Client: How does a binder grip a site where greasy side chains lie among charged and polar ones, across helices and a strand? The target is the phosphohistidine phosphatase SixA from Moraxella, and the binder is a nanobody.

Target sequence: MKVIFVRHGKAAPYCEDDAGRDLTNFGRLQAQQTAEYLTEHYQLDLIIASPYNRADQTAKILLSQALALGQNPSFLSLSSITPDDDPVIAIDDLEYAVRTKLGEDLTGKCVAVVCHMPIVASIVAKLENLSPASFELAEARVLQMSVLAQGLATTQDTFIPDQPQ

Starting nanobody: QVQLQESGGGLVQAGGSLRLSCAASGSIENIFVEGWYRQAPGKEREFVATIFNDGQMNYADSVKGRFTISRDNAKNTVYLQMNSLKPEDTAVYYCAVHMADGGLMVISDLYWGQGTQVTVSS

Predicted starting complex, target first:
């Protein structure tokens, strides 16, 4: 299967309601660019998103684009992939969600996971057994793996949309 | 089962306006997202606008600022207000809904309307 990790697009500046920070207009343009790239190159079966507004909004832009192209991914909100969550727990929860939704035969399946720095870099590093590499805003990193578990993934593609100055 | 009835299409001159309606009936308690899509002759279907059950709205760049999606929950009807219409907006416009399964996991049962023709003359 392929698992595509996506950092959310540019969001409003930090405030006390961190989970309630929305995408900016530029962040929505970034998310649309990434959505167009991903849906042109991959057929999505499942989209998993952090419940934080900026990640949820990025993921819903991706879903809208996938639907337009006749893809029919399922959509799941997962509360264990927020910025400061434990990446080991996140991997376990992602594995459970994927297996529960898509079944045991994951051959040819494609899953998108929309979340945040720093957790997204930590998850990818653990899945590849490598050092963490930062994600740019709305960057997508496409991993190939047979099982969603530590040390079994390899990055096959990367897309970085336009970045703010 | 969900049934969708589209209306409001027609012929309009460039710069004009139309309002499309999509009335949903049947088992509609668990709609997750409703949307408008369009297909011009010889082209792939493209997304126009979506509205989610939480009120989030998304627009294609080509229609942003000209089109507005809205929902009347009392009538179970989604509208697409199309202003400043251009000849390139000519297409069959489809309404579609995706259903939720009532949990944190959303099952994408997709229902399409039959389409309504919009023709924008120069």
């Amino acid at each position: 299967m392929k698992v595509i990790f996506v950092r959310h697009g540019k969001a409003a500046p930090y405030c006390e309601d961190d989970a309630g920070r929305d995408l900016t207009n530029f962040g929505r343009l970034q998310a649309q660019q990434t959505a167009e790239y991903l849906t042109e190159h991959y057929q999505l079966d499942l989209i998993i998103a952090s419940p934080y507004n900026r990640a949820d909004q990025t993921a819903k832009i991706l879903l809208s684009q996938a639907l337009a192209l006749g893809q029919n991914p399922s959509f799941l909100s997962l509360s264990s992939i927020t910025p400061d969550d434990d990446p080991v727990i996140a991997i376990d929860d992602l594995e459970y969600a994927v297996r529960t939704k898509l079944g045991e035969d994951l051959t040819g399946k494609c899953v998108a996971v929309v979340c945040h720095m720093p957790i997204v870099a930590s998850i990818v590093a653990k899945l590849e057994n490598l050092s963490p590499a930062s994600f740019e805003l709305a960057e997508a990193r496409v991993l190939q793996m047979s099982v969603l578990a530590q040390g079994l993934a390899t990055t096959q593609d990367t897309f970085i949309p336009d970045q703010p100055q | 089962q969900v049934q969708l009835q589209e209306s409001g299409g027609g012929l309009v001159q460039a710069g004009g306006s139309l309002r499309l309606s999509c009335a949903a009936s049947g088992s509609i308690e668990n709609i997750f997202v409703e949307g408008w899509y369009r297909q011009a002759p010889g082209k792939e279907r493209e997304f126009v606008a979506t509205i989610f059950n939480d009120g989030q709205m998304n627009y294609a760049d080509s229609v942003k600022g000209r089109f507005t999606i809205s929902r009347d929950n009392a009538k179970n009807t989604v509208y697409l207000q199309m202003n400043s219409l251009k000849p390139e907006d000519t297409a069959v416009y489809y309404c579609a809904v995706h259903m939720a399964d009532g949990g944190l996991m959303v099952i994408s049962d997709l229902y399409w309307g039959q389409g309504t023709q919009v023709t924008v003359s120069s």

Consultant: It has to cover the nonpolar groups without leaving buried polar groups unpartnered. Every structure and effect described here is computed, not measured. Numbering runs sequentially along each chain, without an antibody scheme.

Client: What happens in the first trial, with T50S+F52I in CDR2?

Consultant: The pair is expected to hurt badly. In the starting binder, Thr50 hydrogen-bonds to target Ser64, and Phe52 lies against target Lys60 and Leu63. Both replacements are smaller and may fit the helix less snugly, but the variant cannot be placed reliably. The start remains the running best.

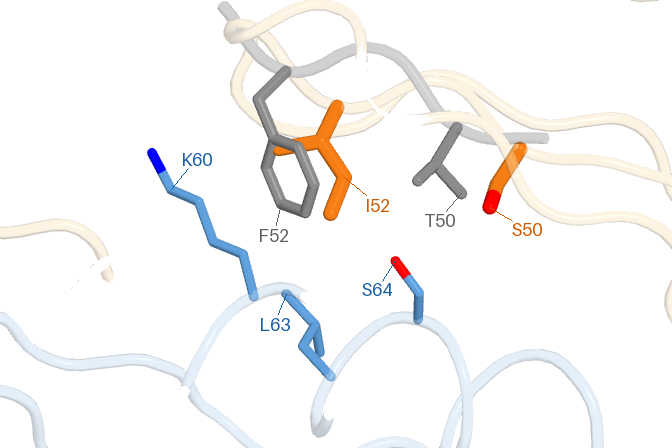
T50S+F52I near target Lys60, Leu63 and Ser64, with old side chains gray, new ones orange and target residues blue. Dashes in these pictures mark polar contacts in a single prediction; a bond that most other predictions lack is treated as absent in the text.

Client: And N58Y+L104S, in CDR2 and CDR3?

Consultant: Predicted binding is weaker. Binder Asn58 hydrogen-bonds to target Arg28, while Leu104 grazes the target strand from Phe75 to Ser77. A bulky tyrosine may disrupt that bond, though there is no trustworthy new structure to show it.

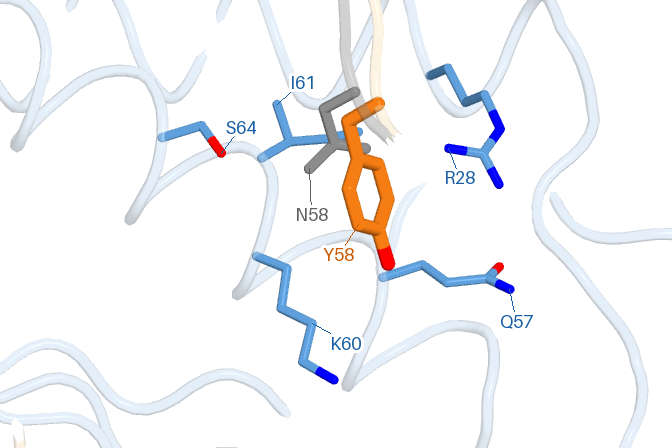
N58Y beside target Arg28, Ile61 and Ser64.

Client: What about F32E+N58S+L110S, one substitution in each CDR?

Consultant: That is predicted to be very damaging. Binder Phe32 rests on target Phe75, Asn58 bonds to target Arg28, and Leu110 brushes target Asn72. The new contacts are uncertain. Putting a charge against an aromatic ring is plausibly costly, but any of the three could contribute.

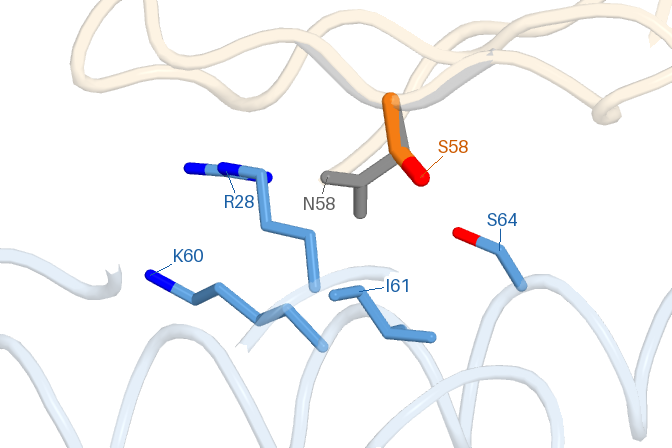
N58S overlaid on the earlier pose, near target Arg28, Ile61 and Ser64.

Client: How does T50V+L104K fare?

Consultant: Predicted binding is far weaker, with no dependable placement. Valine keeps the shape of binder Thr50 but lacks a hydroxyl to offer target Ser64, and lysine brings charge near target Leu76. Either could explain the loss.

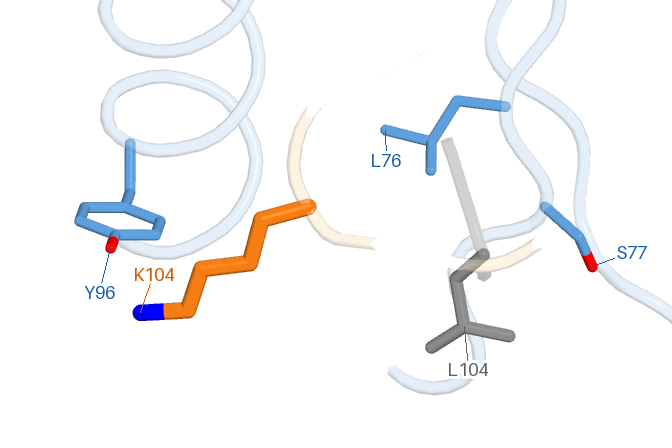
L104K overlaid on the earlier pose, near target Leu76, Ser77 and Tyr96.

Client: And Q56N+S108T, in CDR2 and CDR3?

Consultant: The pair is predicted to be tolerated, without a gain, so it is not kept. Binder Gln56 lies against target Gln57 and Lys60, which the shorter asparagine only skims. Thr108 loses the backbone hydrogen bond that Ser108 makes to target Asn72. Nearby, CDR3 gives up packing on target Phe75 and Lys101, while binder Ile107 gains target Leu63, perhaps compensating.

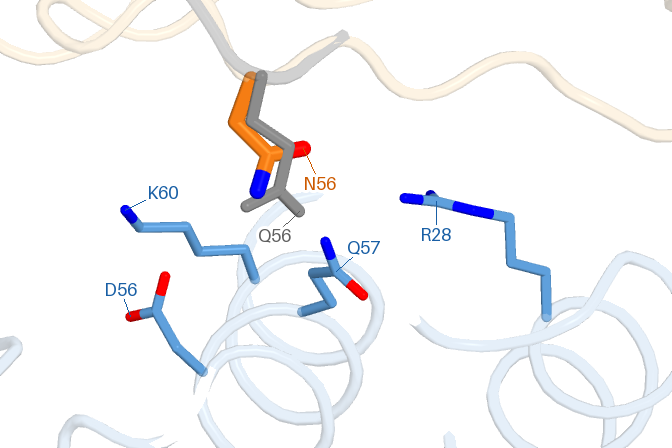
Q56N among target Arg28, Asp56, Gln57 and Lys60.

Client: What does N58S+V106M do?

Consultant: It is expected to hurt. Binder Val106, in CDR3, sits on target Phe75, and its backbone bonds to target Ser74, Phe75 and Lys101. Methionine may support that strand-like arrangement less well, and serine may fall short of target Arg28. The variant's geometry is too uncertain to say.

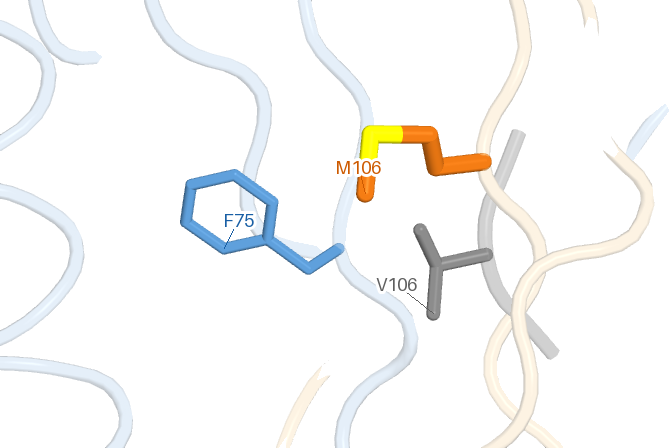
V106M next to target Phe75.

Client: How about F32G+V106Q+L110R?

Consultant: Binding is predicted to weaken. The binder loses two nonpolar side chains that cover target Phe75, a plausible cause, and gains a charge where it lightly meets target Asn72. No clear binding arrangement emerges.

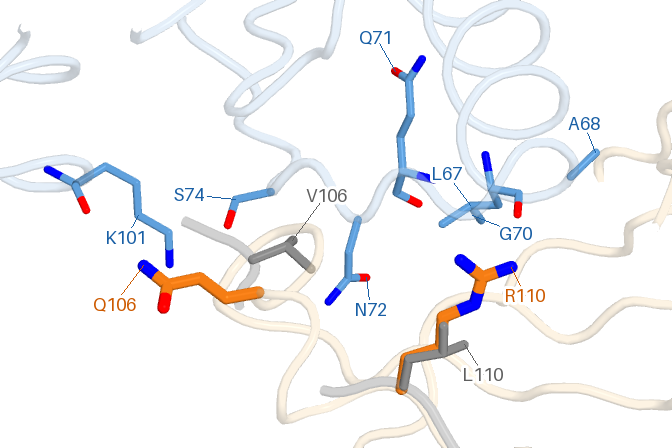
V106Q+L110R overlaid on the earlier pose, near target Leu67, Asn72, Ser74 and Lys101.

Client: What comes of F52Y+D54W in CDR2?

Consultant: It is predicted to be severely damaging. Binder Asp54 forms a salt bridge with target Lys60, despite sitting near the like-charged target Asp56. Tryptophan removes both attraction and repulsion, while tyrosine adds a hydroxyl to a packing ring. Without a reliable structure, the lost bridge is only a suspect.

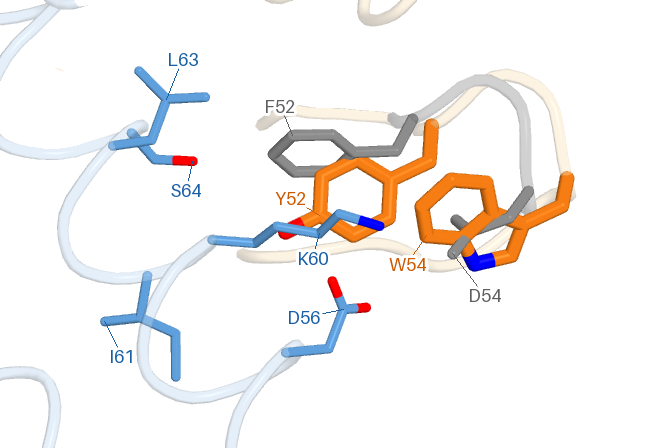
F52Y+D54W overlaid on the earlier pose, near target Asp56, Lys60 and Leu63.

Client: And D54Y+S108N?

Consultant: Predicted binding is much weaker, and the new contacts are unresolved. Tyrosine cannot keep the salt bridge to target Lys60 either, although asparagine might also disturb the binder's backbone bond to target Asn72.

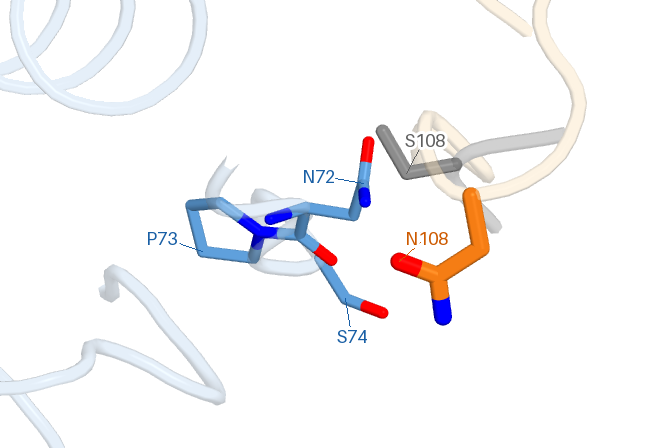
S108N beside target Asn72, Pro73 and Ser74.

Client: What about Q56F+L104V?

Consultant: This is expected to help greatly, and it becomes the running best. Binder Phe56 keeps the glutamine's contacts with target Gln57 and Lys60 and adds target Arg28 and Ile61. A ring probably suits this spot because long polar side chains offer carbon stems to lean on. Val104, like the leucine, meets the target strand only lightly. Binder Phe32 also reaches target Leu63, and the Met57 backbone bonds to target Arg28. The contacts point to Phe56, but the trial does not separate the two substitutions.

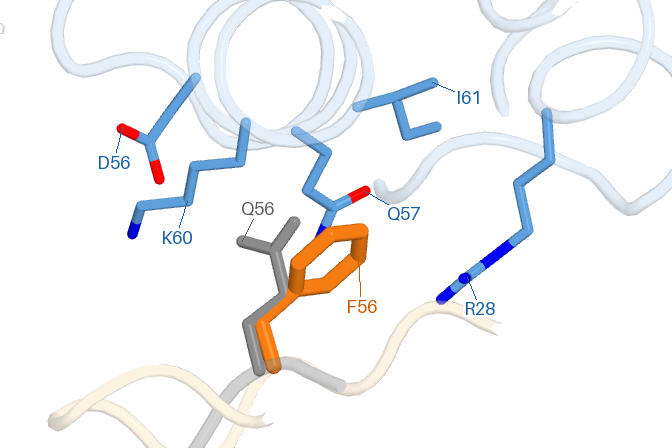
Q56F among target Arg28, Gln57, Lys60 and Ile61.

Client: From there, how does F56R+M57L+N58R do?

Consultant: It is expected to hurt greatly. The binder loses its new ring and alters both Met57 and Asn58, the latter now only a marginal contact. Two arginines near target Arg28 and Lys60 may be repelled, though no credible placement is available to confirm that.

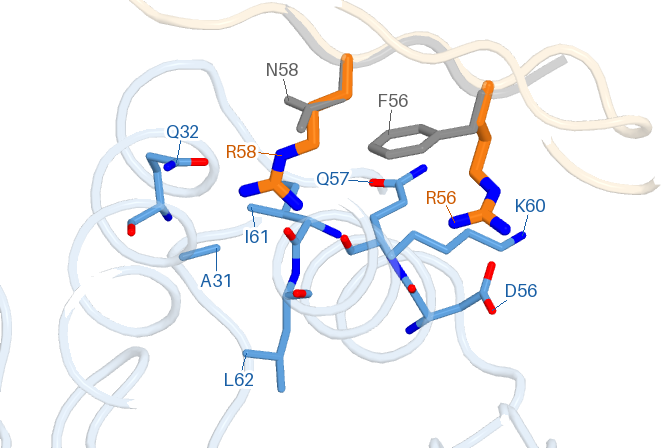
F56R+N58R overlaid on the earlier pose, near target Gln32, Gln57, Lys60 and Ile61.

Client: And F32L+V106S?

Consultant: Predicted binding is about unchanged, so the running best stays. Binder Leu32 still covers target Phe75 but loses target Leu63, suggesting that a smaller nonpolar group can serve. Binder Val106 now makes only glancing contacts, as does serine, with target Ser74 and Lys101.

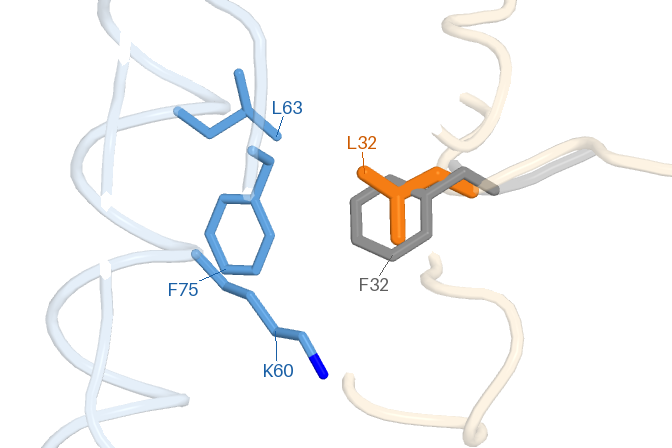
F32L near target Lys60, Leu63 and Phe75.

Client: What of V106S+I107T+L110V, all in CDR3?

Consultant: The set is predicted to be advantageous and is carried forward. Binder Val110 settles against target Asn72, which leucine only brushes. Ser106 remains peripheral, and Thr107 loses the backbone bond that Ile107 makes to target Ser74. These mixed changes do not clearly explain the gain.

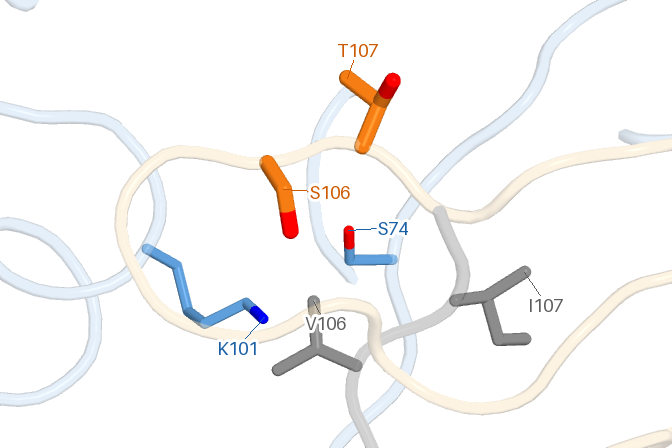
V106S+I107T near target Ser74 and Lys101, with the old binder overlaid on the new pose.

Client: How does F32L+A100R, in CDR1 and CDR3, compare?

Consultant: Predicted binding is far weaker. Binder Ala100 has no consistent contact, whereas arginine puts positive charge close to target Lys60. Leu32 keeps target Phe75 and trades target Leu63 for Lys60, and binder Phe47, Phe52 and Phe56 each lose a helix contact. Since F32L is tolerated in an earlier combination, charge repulsion is the likelier cause.

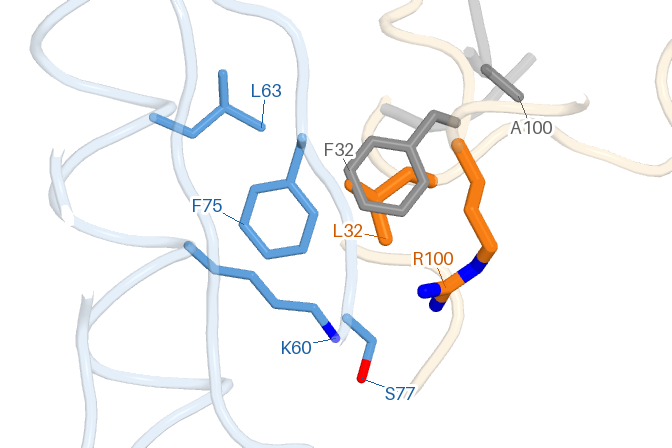
F32L+A100R near target Lys60, Leu63, Phe75 and Ser77.

Client: And V33L+H98V, in the same two loops?

Consultant: Predicted binding is stronger, making this the running best. Binder Leu33 presses against target Leu67, which valine hardly reaches. Val98 largely gives up the histidine's packing on that leucine and loses its bond to the backbone of target Pro73. In the binder framework, Tyr37 gains a hydrogen bond to the backbone of target Ser64, and Arg45 to those of target Leu67 and Ala68. Enlarging one side chain while shrinking the other may seat the helix better.

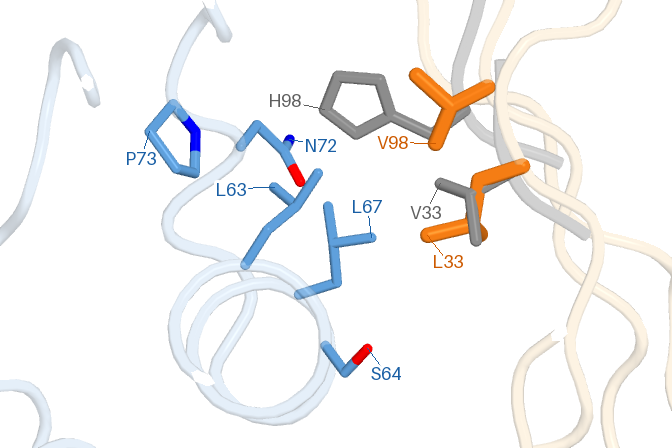
V33L+H98V around target Leu63, Leu67 and Pro73.

Client: What does F52Y+D54Y do?

Consultant: It is predicted to be highly damaging and is not kept. Binder Tyr52 retains contact with target Lys60 and adds target Gln57, while Tyr54 exchanges the salt bridge for hydrogen bonds to target Asp56 and Gln57. Some contacts appear elsewhere, but binder Leu33, Thr50 and Phe56 lose theirs with target Leu67, Ser64 and Lys60, respectively. The salt bridge may help hold the whole interface in register, though Tyr52 could share the blame.

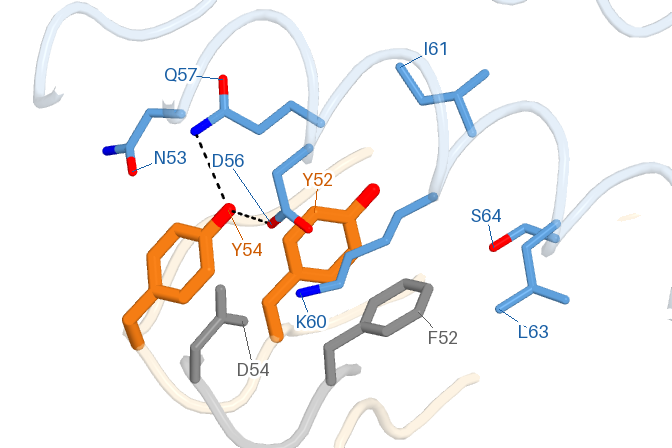
F52Y+D54Y near target Asp56, Gln57, Lys60 and Ser64.

Client: Which design is best overall?

Consultant: The one combining Q56F+L104V, V106S+I107T+L110V and V33L+H98V. Its predicted binding is far stronger than the start's, and its interface is modelled with confidence.

Final nanobody: QVQLQESGGGLVQAGGSLRLSCAASGSIENIFLEGWYRQAPGKEREFVATIFNDGFMNYADSVKGRFTISRDNAKNTVYLQMNSLKPEDTAVYYCAVVMADGGVMSTSDVYWGQGTQVTVSS

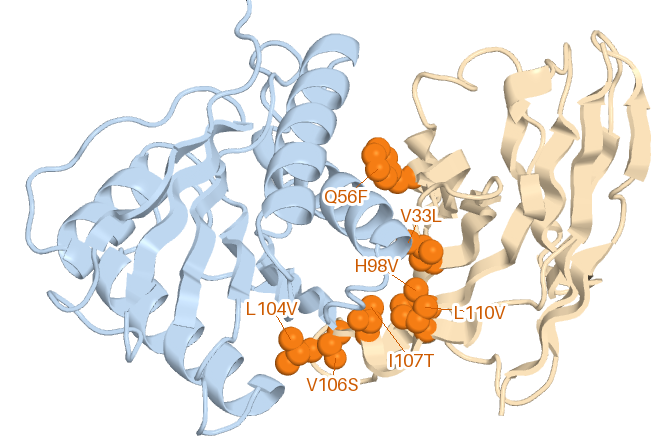
The whole final complex, with the target pale blue, the binder pale orange and side chains that differ from the start as orange spheres.

Client: So what does this target want from a binder?

Consultant: Along the helix, the predictions favor an aromatic ring at binder position 56, spread over target Arg28, Gln57, Lys60 and Ile61. They also favor keeping binder Phe52 and Asp54 against target Lys60, and Thr50 bonded to target Ser64, although these are only ever changed alongside other substitutions.

Further along, they favor nonpolar cover: binder Phe32 on target Leu63 and Phe75, and binder Leu33, Tyr37, Val110 and Trp112 around target Leu67. In the final model, CDR3 uses compact side chains, with Val104 on target Leu76, Ser106 bonded to target Lys101 and Thr107 bonded to the backbone of target Phe75.

They disfavor combinations that bring positive charge near target Lys60 or Arg28, replace binder Asp54 with an aromatic residue, or put glutamate or glycine at binder position 32.